# Substitutions in a nanobody directed at a BlaI/MecI/CopY family regulator

An arginine projecting from a helix, hydrogen-bonded to the backbone of the starting nanobody's CDR3, marked the binding site on the target, a bacterial BlaI/MecI/CopY family transcriptional regulator. Every structure and binding outcome described here was computed rather than measured.

Target sequence: MRKPRVPPRPPSGFSRRERQIMDIVYRLGTATAADIHARMSDPPTYTTVRGLLRILVNKNHLVVRSDGARFVYHPRTPRRHAGTSTLAHVIRTFFDGSAASAMAALLGSADLELSRSELQRISSMIKRARAKAERT

Starting nanobody: EVQLVESGGGLVQAGGSLRLSCAASGFTVSKYFMTWYRQAPGKEREWVAAILEDGSTYYADSVKGRFTISRDNSKNTVYLQMNSLKPEDTAVYYCNVIVFLRGGWEYDYWGQGTQVTVSS

The two are predicted to dock like this:
């Protein structure tokens, strides 16, 4: 099985409308154009949504399939991978590439409360990561 | 009858500019999804740019920042302004309109194309 290459930089060229559509499709997993249009805030016309879907397919962000009766769209990049790429962009842009700075901001946030079990889980993951890094 | 006629192609030196025109008849360009594609010899046709009915524009990465799609509704014409041209931009350029149908089906029309040749 071929491993995917390191993903390119997070797309900085997504329009607001393209981002809306991608978020909806990631939430739904698979979606028709009608499903997407119905869920867009301040929606454009249906024809514009169809055009945006064609654009996103042309850019290799969406895959379209026919089920015989209708066309359904799903993301080309799996949800987990897209989430990781987005996180890397946030760290690069707002934390000067420092994962430690991003983690400190997250842990110090008044709006985010981590449970004792979550903190213990994070601590264990850090210990495991340090042990792995020392073996290399 | 739906017709698309491209013009404005030609020979230009690298770094130069050209403006392509796509004159449409049989429909109103501002109501449809209009695109430019190109095809170099021995290669598959590739998407270049699009203008949606709401006037928003989108570009392939290879041309973003250099090409601009626009339309003039009074002339029922779509344009492709091509700046900072490179030899790899050499291709036949096609105008295309897509009619979106229910269920995700599409129906489209193509022009005959206009040749763009960029010399070094």
């Amino acid at each position: 099985m071929r491993k995917p290459r390191v993903p390119p930089r997070p797309p900085s060229g997504f329009s607001r409308r393209e981002r809306q559509i991608m978020d909806i499709v990631y939430r739904l997993g698979t979606a028709t154009a009608a499903d997407i249009h119905a869920r867009m805030s301040d929606p454009p016309t249906y024809t514009t949504v169809r055009g945006l879907l064609r654009i996103l397919v042309n850019k290799n962000h969406l895959v379209v399939r026919s089920d015989g009766a209708r066309f359904v769209y799903h993301p080309r990049t799996p949800r987990r991978h897209a989430g990781t790429s987005t996180l890397a962009h946030v760290i690069r842009t707002f934390f000067d590439g420092s994962a430690a700075s991003a983690m400190a901001a997250l842990l110090g946030s008044a709006d985010l409360e981590l449970s004792r079990s979550e903190l213990q889980r994070i601590s264990s993951m850090i210990k495991r990561a340090r042990a792995k890094a020392e073996r290399t | 009858e739906v017709q698309l006629v491209e013009s404005g192609g030609g020979l230009v030196q690298a770094g130069g500019s050209l403006r392509l025109s796509c004159a449409a008849s049989g429909f109103t360009v501002s109501k449809y999804f209009m695109t430019w594609y190109r095809q170099a010899p021995g290669k598959e046709r590739e998407w270049v740019a699009a203008i949606l009915e709401d006037g928003s524009t989108y570009y392939a990465d290879s041309v973003k920042g250099r090409f601009t799609i626009s339309r003039d509704n009074s002339k029922n014409t779509v344009y492709l302004q091509m700046n900072s041209l490179k030899p790899e931009d050499t291709a036949v350029y096609y105008c295309n309109v897509i009619v979106f149908l229910r269920g995700g089906w599409e129906y489209d029309y193509w022009g005959q194309g206009t040749q763009v040749t960029v010399s070094s």

Numbering is sequential along each chain, without an antibody scheme. The arginine, target R50, lay on a helical face with T47, G51, R54 and I55, near the strand residue F71. Each trial altered the parent, meaning the best nanobody so far.

## 1. Y58->M + F100->Y + G103->P

In CDR2, Y58 hydrogen-bonded to target S15 and lay against E18, L52 and I55. In CDR3, F100 covered target T47, R50 and G51, while G103 paired backbones with target F71. The variant was predicted to bind worse. The pose shifted: M58 retained only target E18 and L52, Y100 moved to target Y46, and P103 made no stable contact. Proline lacks an amide hydrogen and restricts the backbone, which may have disrupted the pairing.

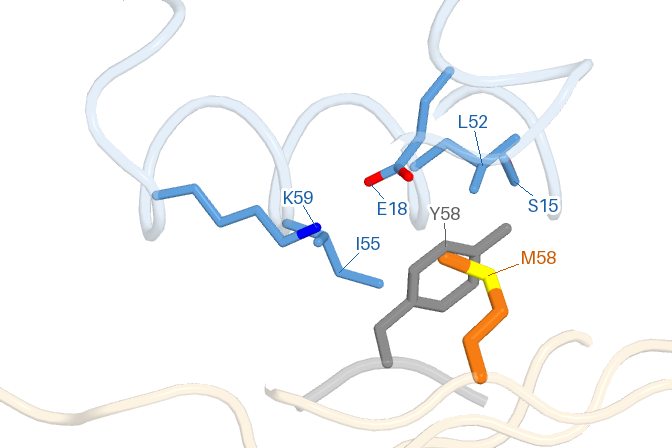
Y58->M beside target S15, E18, L52 and I55, with the old side chain gray, the new one orange and target residues blue. Dashes in these pictures mark polar contacts in a single prediction; some don't hold up in repeat predictions, and the text doesn't count them.

## 2. A50->I + Y58->N + L101->R

Binder A50 grazed target I55, Y58 spanned target S15, E18, L52 and I55, and the L101 backbone bonded to target R50. The calculation disfavored this combination. In a shifted pose, I50 met target R54 and I55, N58 touched I55 and hydrogen-bonded to target K59, and R101 had no lasting partner. Added bulk at 50 and the loss of the ring at 58 may have reseated the binder.

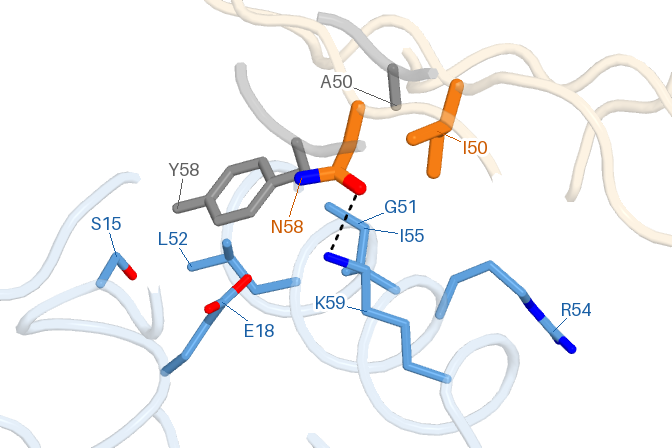
Y58->N and A50->I near target E18, R54, I55 and K59.

## 3. K31->R + E53->D + I98->V + G103->D

K31 and I98 had no stable contacts, E53 hydrogen-bonded to target T45 and touched T47, and G103 paired with target F71. These substitutions were predicted to boost binding and were carried forward. D53 bonded to both target T45 and T48, V98 rested on target R54, D103 added contact with target R70, and R31 brushed T47. The shorter carboxylate plausibly fitted the threonine hydroxyls better, although its contribution was not isolated.

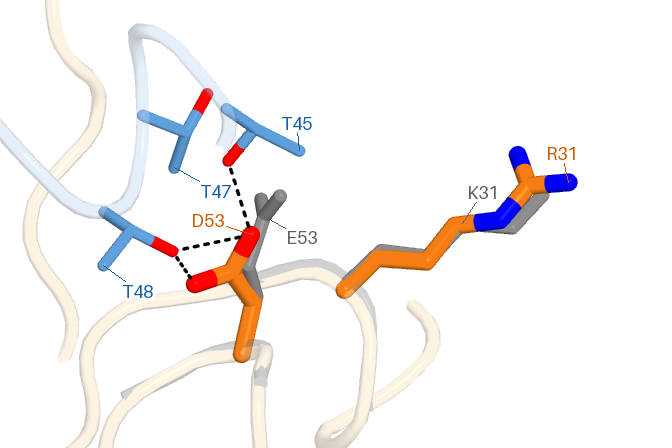
E53->D and K31->R with target T45, T47 and T48.

## 4. A50->K + V98->S + D103->M

In the new parent, A50 lay against target I55, V98 against target R54, and D103 against target R70 while pairing with F71. The variant was far inferior by the score. No reliable pose emerged, so new contacts could not be assigned. A long, charged lysine may have been hard to accommodate beside hydrophobic I55.

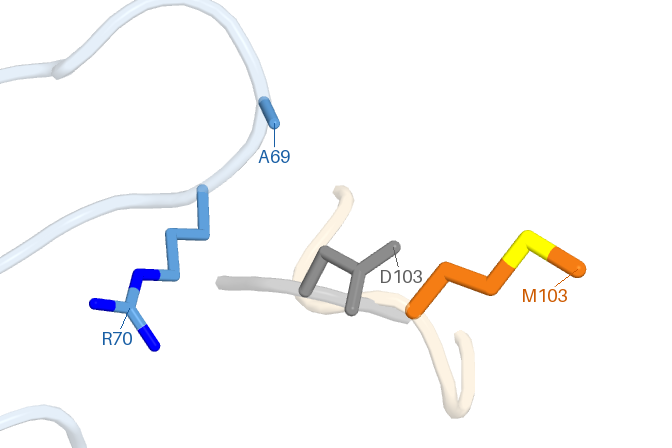
D103->M, overlaid on the parent's pose, near target A69 and R70.

## 5. F33->V + D53->S + Y59->R

F33 in CDR1 covered target G51, R54 and I55, D53 bonded to target T45 and T48, and Y59 skimmed target K59. Together, the changes were predicted to diminish binding sharply. The complex could not be placed with confidence. Losing the carboxylate or bringing arginine near a target lysine could each have contributed.

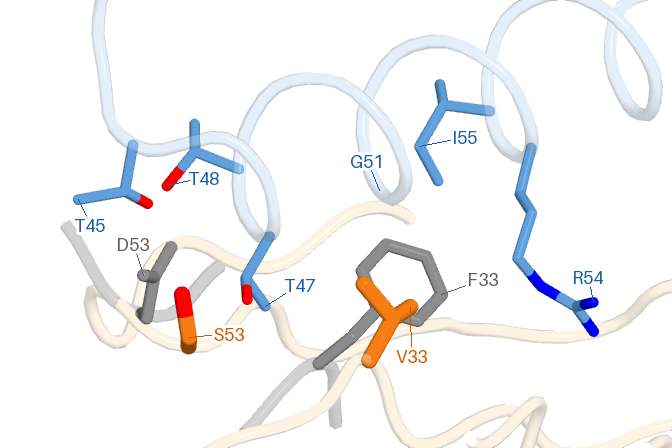
F33->V and D53->S with target T45, T48, G51, R54 and I55.

## 6. R31->P + D53->Y + Y59->F + N96->S

D53 engaged the target threonines, while R31, Y59 and N96 lightly touched target T47, K59 and R54, respectively. This set was strongly disfavored by the calculation. P31, Y53 and S96 held no stable contacts, F59 still grazed K59, and framework Y37 lost its hydrogen bond to R54. Tyrosine was probably too large to reproduce the aspartate's bonds.

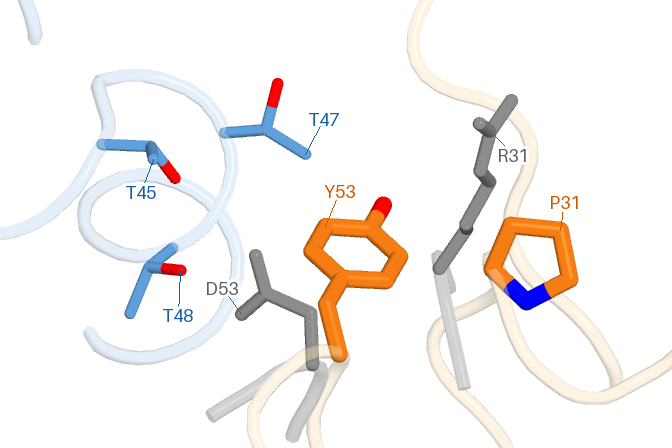
D53->Y and R31->P beside target T45, T47 and T48.

## 7. F33->W + D53->S + D54->F + G104->S

F33 rested on target G51, R54 and I55, and D53 bonded to target T45 and T48. Binder D54 brushed T48, and the G104 backbone bonded to target R50. The resulting nanobody was predicted to bind far worse. Its pose was too uncertain to explain why, though larger aromatics, lost carboxylates and a less flexible CDR3 were all possible causes.

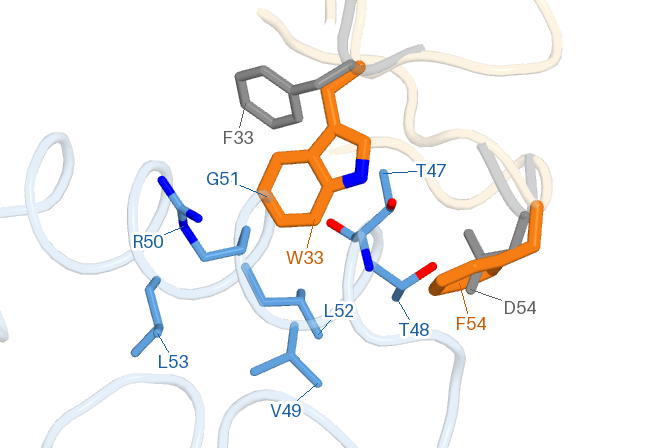
F33->W and D54->F, overlaid on the parent's pose, near target T47, T48 and G51.

## 8. F33->K + V98->Q + F100->N + G104->L

F33, V98 and F100 together covered the target helix from T47 to I55, and G104 bonded to target R50. By the score, the variant was greatly inferior. It yielded no dependable pose. Polar replacements probably stripped the helix of its nonpolar cover, and lysine would have brought positive charge near target R54.

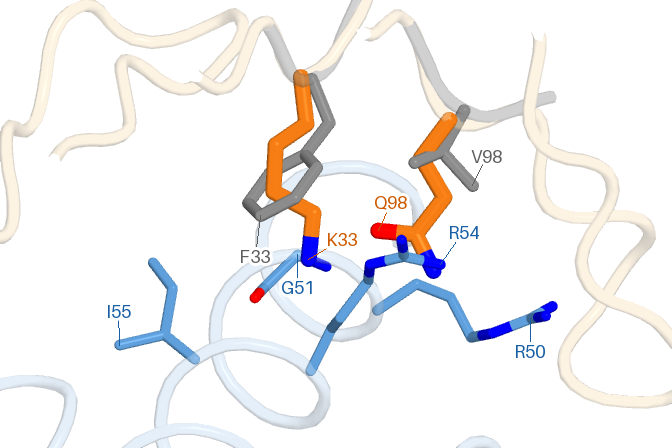
F33->K and V98->Q, overlaid on the parent's pose, with target R50, G51, R54 and I55.

## 9. F33->V + D103->G

F33 contacted target G51, R54 and I55, while D103 touched target R70 and paired with F71. The calculation favored this variant, which became the parent. V33 only grazed target T47 and G51, G103 kept the backbone pairing, and F100 now reached R54. The smaller residue at 33 may have let F100 settle against the helix. The result also suggested that valine alone did not explain trial 5.

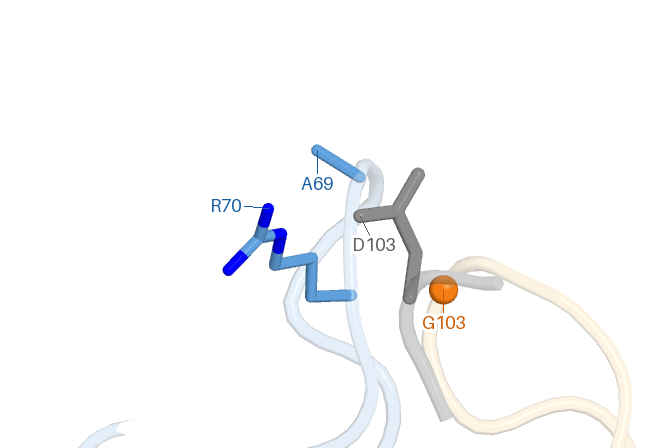
D103->G beside target A69 and R70.

## 10. L52->P + Y59->R + G104->A

Binder L52 sat against target G51, L52 and I55, Y59 brushed target K59, and G104 bonded to target R50. The substitutions were predicted to diminish binding greatly. No trustworthy pose was available to interpret. Proline may have distorted CDR2, although the added charge at 59 or methyl group at 104 could also have mattered.

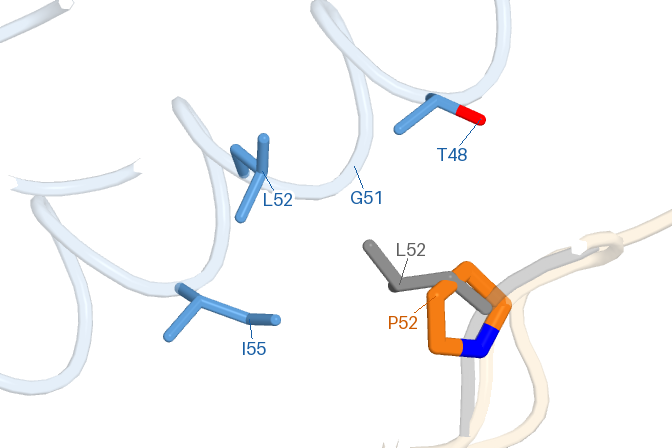
L52->P, overlaid on the parent's pose, near target T48, G51, L52 and I55.

## 11. L52->I + G104->T

Binder L52 again covered target G51, L52 and I55, with the G104 backbone holding target R50. The variant was predicted to bind worse. I52 touched only target L52, while T104 lay against target R70 and F71, and G103 took over the bond to R50. D53 lost its bond to target T45, as did Y37 to target R54. Branching close to the backbone, a feature of both new residues, may have displaced the loops.

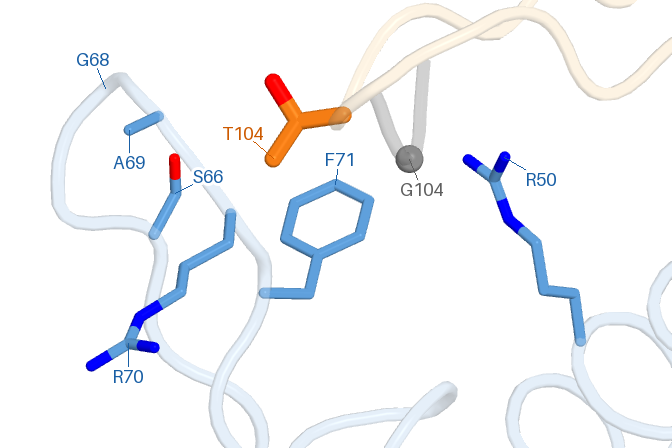
G104->T with target R50, R70 and F71.

## 12. T35->S + G103->D + W105->F

T35 had no stable contact, G103 paired with target F71, and W105 leaned on F71 while its backbone bonded to target R50. This design was superior by the score and replaced the parent. D103 regained target R70, F105 preserved the tryptophan's contacts, and S35 remained without a partner. Aspartate might have suited the nearby arginine, but its removal had accompanied a gain in trial 9, so the contacts did not fully explain the result.

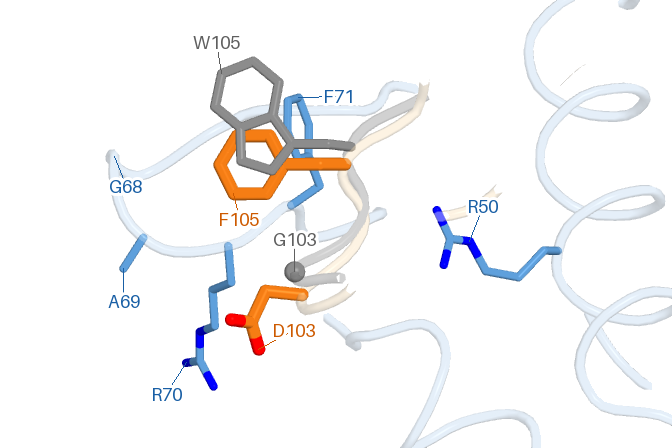
W105->F and G103->D near target R50, R70 and F71.

## 13. L52->V + D53->N

Binder L52 contacted target G51, L52 and I55, while D53 bonded to target T45 and T48 and nestled against T47 and T48. The pair was heavily disfavored by the calculation. V52 reached only T48, and N53 kept the hydrogen bonds without the close packing. Valine seemed too short for the hydrophobic patch, and the lost charge may have added to the cost.

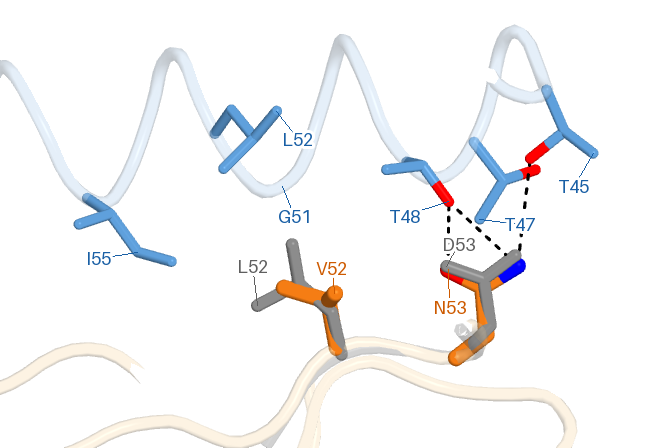
D53->N and L52->V with target T45, T48, L52 and I55.

## 14. F100->I + D108->G

F100 lay across target T47, R50, G51 and R54, and D108 formed a salt bridge with R54. The variant was predicted to bind much worse. I100 merely brushed T47, G108 had no stable contact, and the backbone bonds from L101 to R50 and from D103 to target F71 disappeared. The flat ring, the salt bridge or both probably held CDR3 in place.

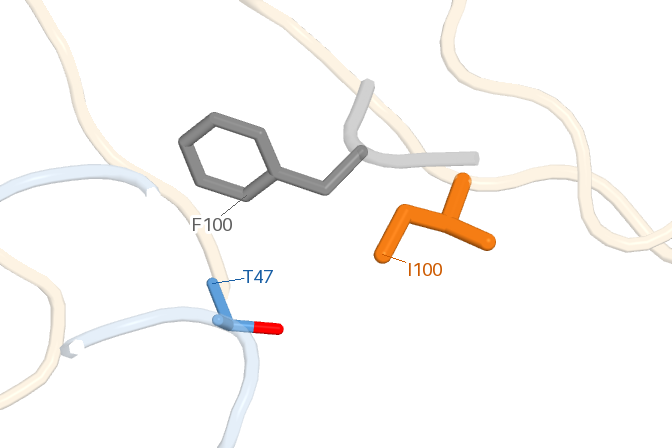
F100->I near target T47, with the parent overlaid on the variant's pose.

## 15. D53->L + D103->S

D53 bonded to target T45 and T48, and D103 engaged target R70 and F71. The outcome was far inferior by the score. L53 touched only target T47, and S103 skimmed target A69 and R70 without the backbone pairing, although E106 gained a salt bridge to target R50. Leucine's side chain cannot hydrogen-bond, which likely contributed.

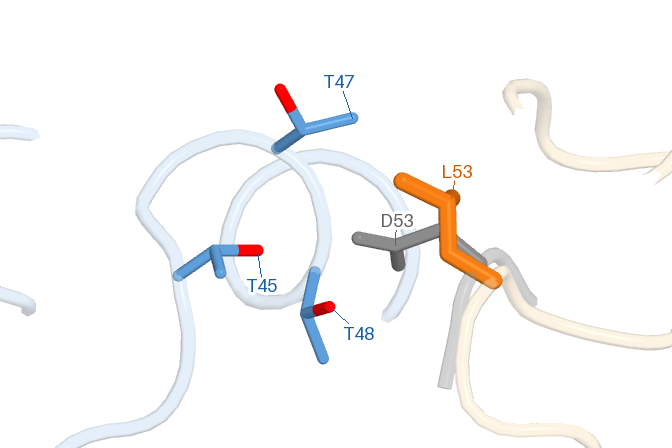
D53->L beside target T45, T47 and T48.

## The best design and what the predictions favored

The design from trial 12 was the best overall, with a confidently modelled interface, and was predicted to bind far better than the start. It carried K31->R + F33->V + T35->S + E53->D + I98->V + G103->D + W105->F.

Final nanobody: EVQLVESGGGLVQAGGSLRLSCAASGFTVSRYVMSWYRQAPGKEREWVAAILDDGSTYYADSVKGRFTISRDNSKNTVYLQMNSLKPEDTAVYYCNVVVFLRDGFEYDYWGQGTQVTVSS

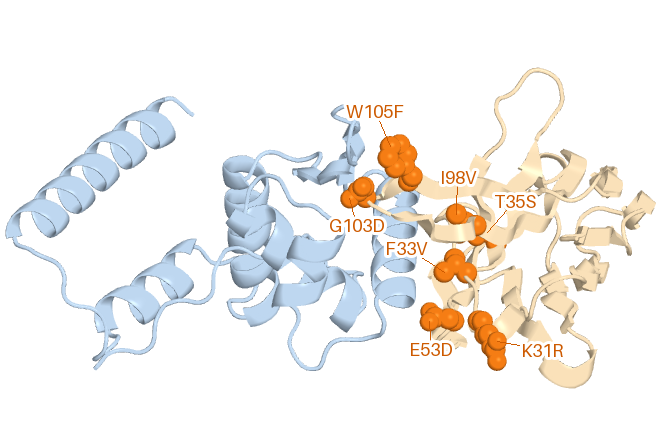
The final complex, with the target pale blue, the binder pale orange and side chains differing from the start as orange spheres.

The predictions favored nonpolar cover for the target helix around G51 and I55, supplied by binder W47, A50, L52, Y58 and F100, with valine sufficient at 33. The target threonines were best matched by aspartate at 53. Target R54 was met by acidic E106 and D108, hydrogen bonds from Y37 and N96, and packing from V98. The CDR3 backbone held target R50 through residues 101, 104 and 105 and paired with target F71 through aspartate or glycine at 103, while an aromatic ring at 105 rested on F71.

Because substitutions always came in groups, individual penalties remained inferences. The calculations argued against enlarging binder A50, placing proline at 103, removing the acid at 53 or 108, and replacing binder L52, Y58, F100 or G104.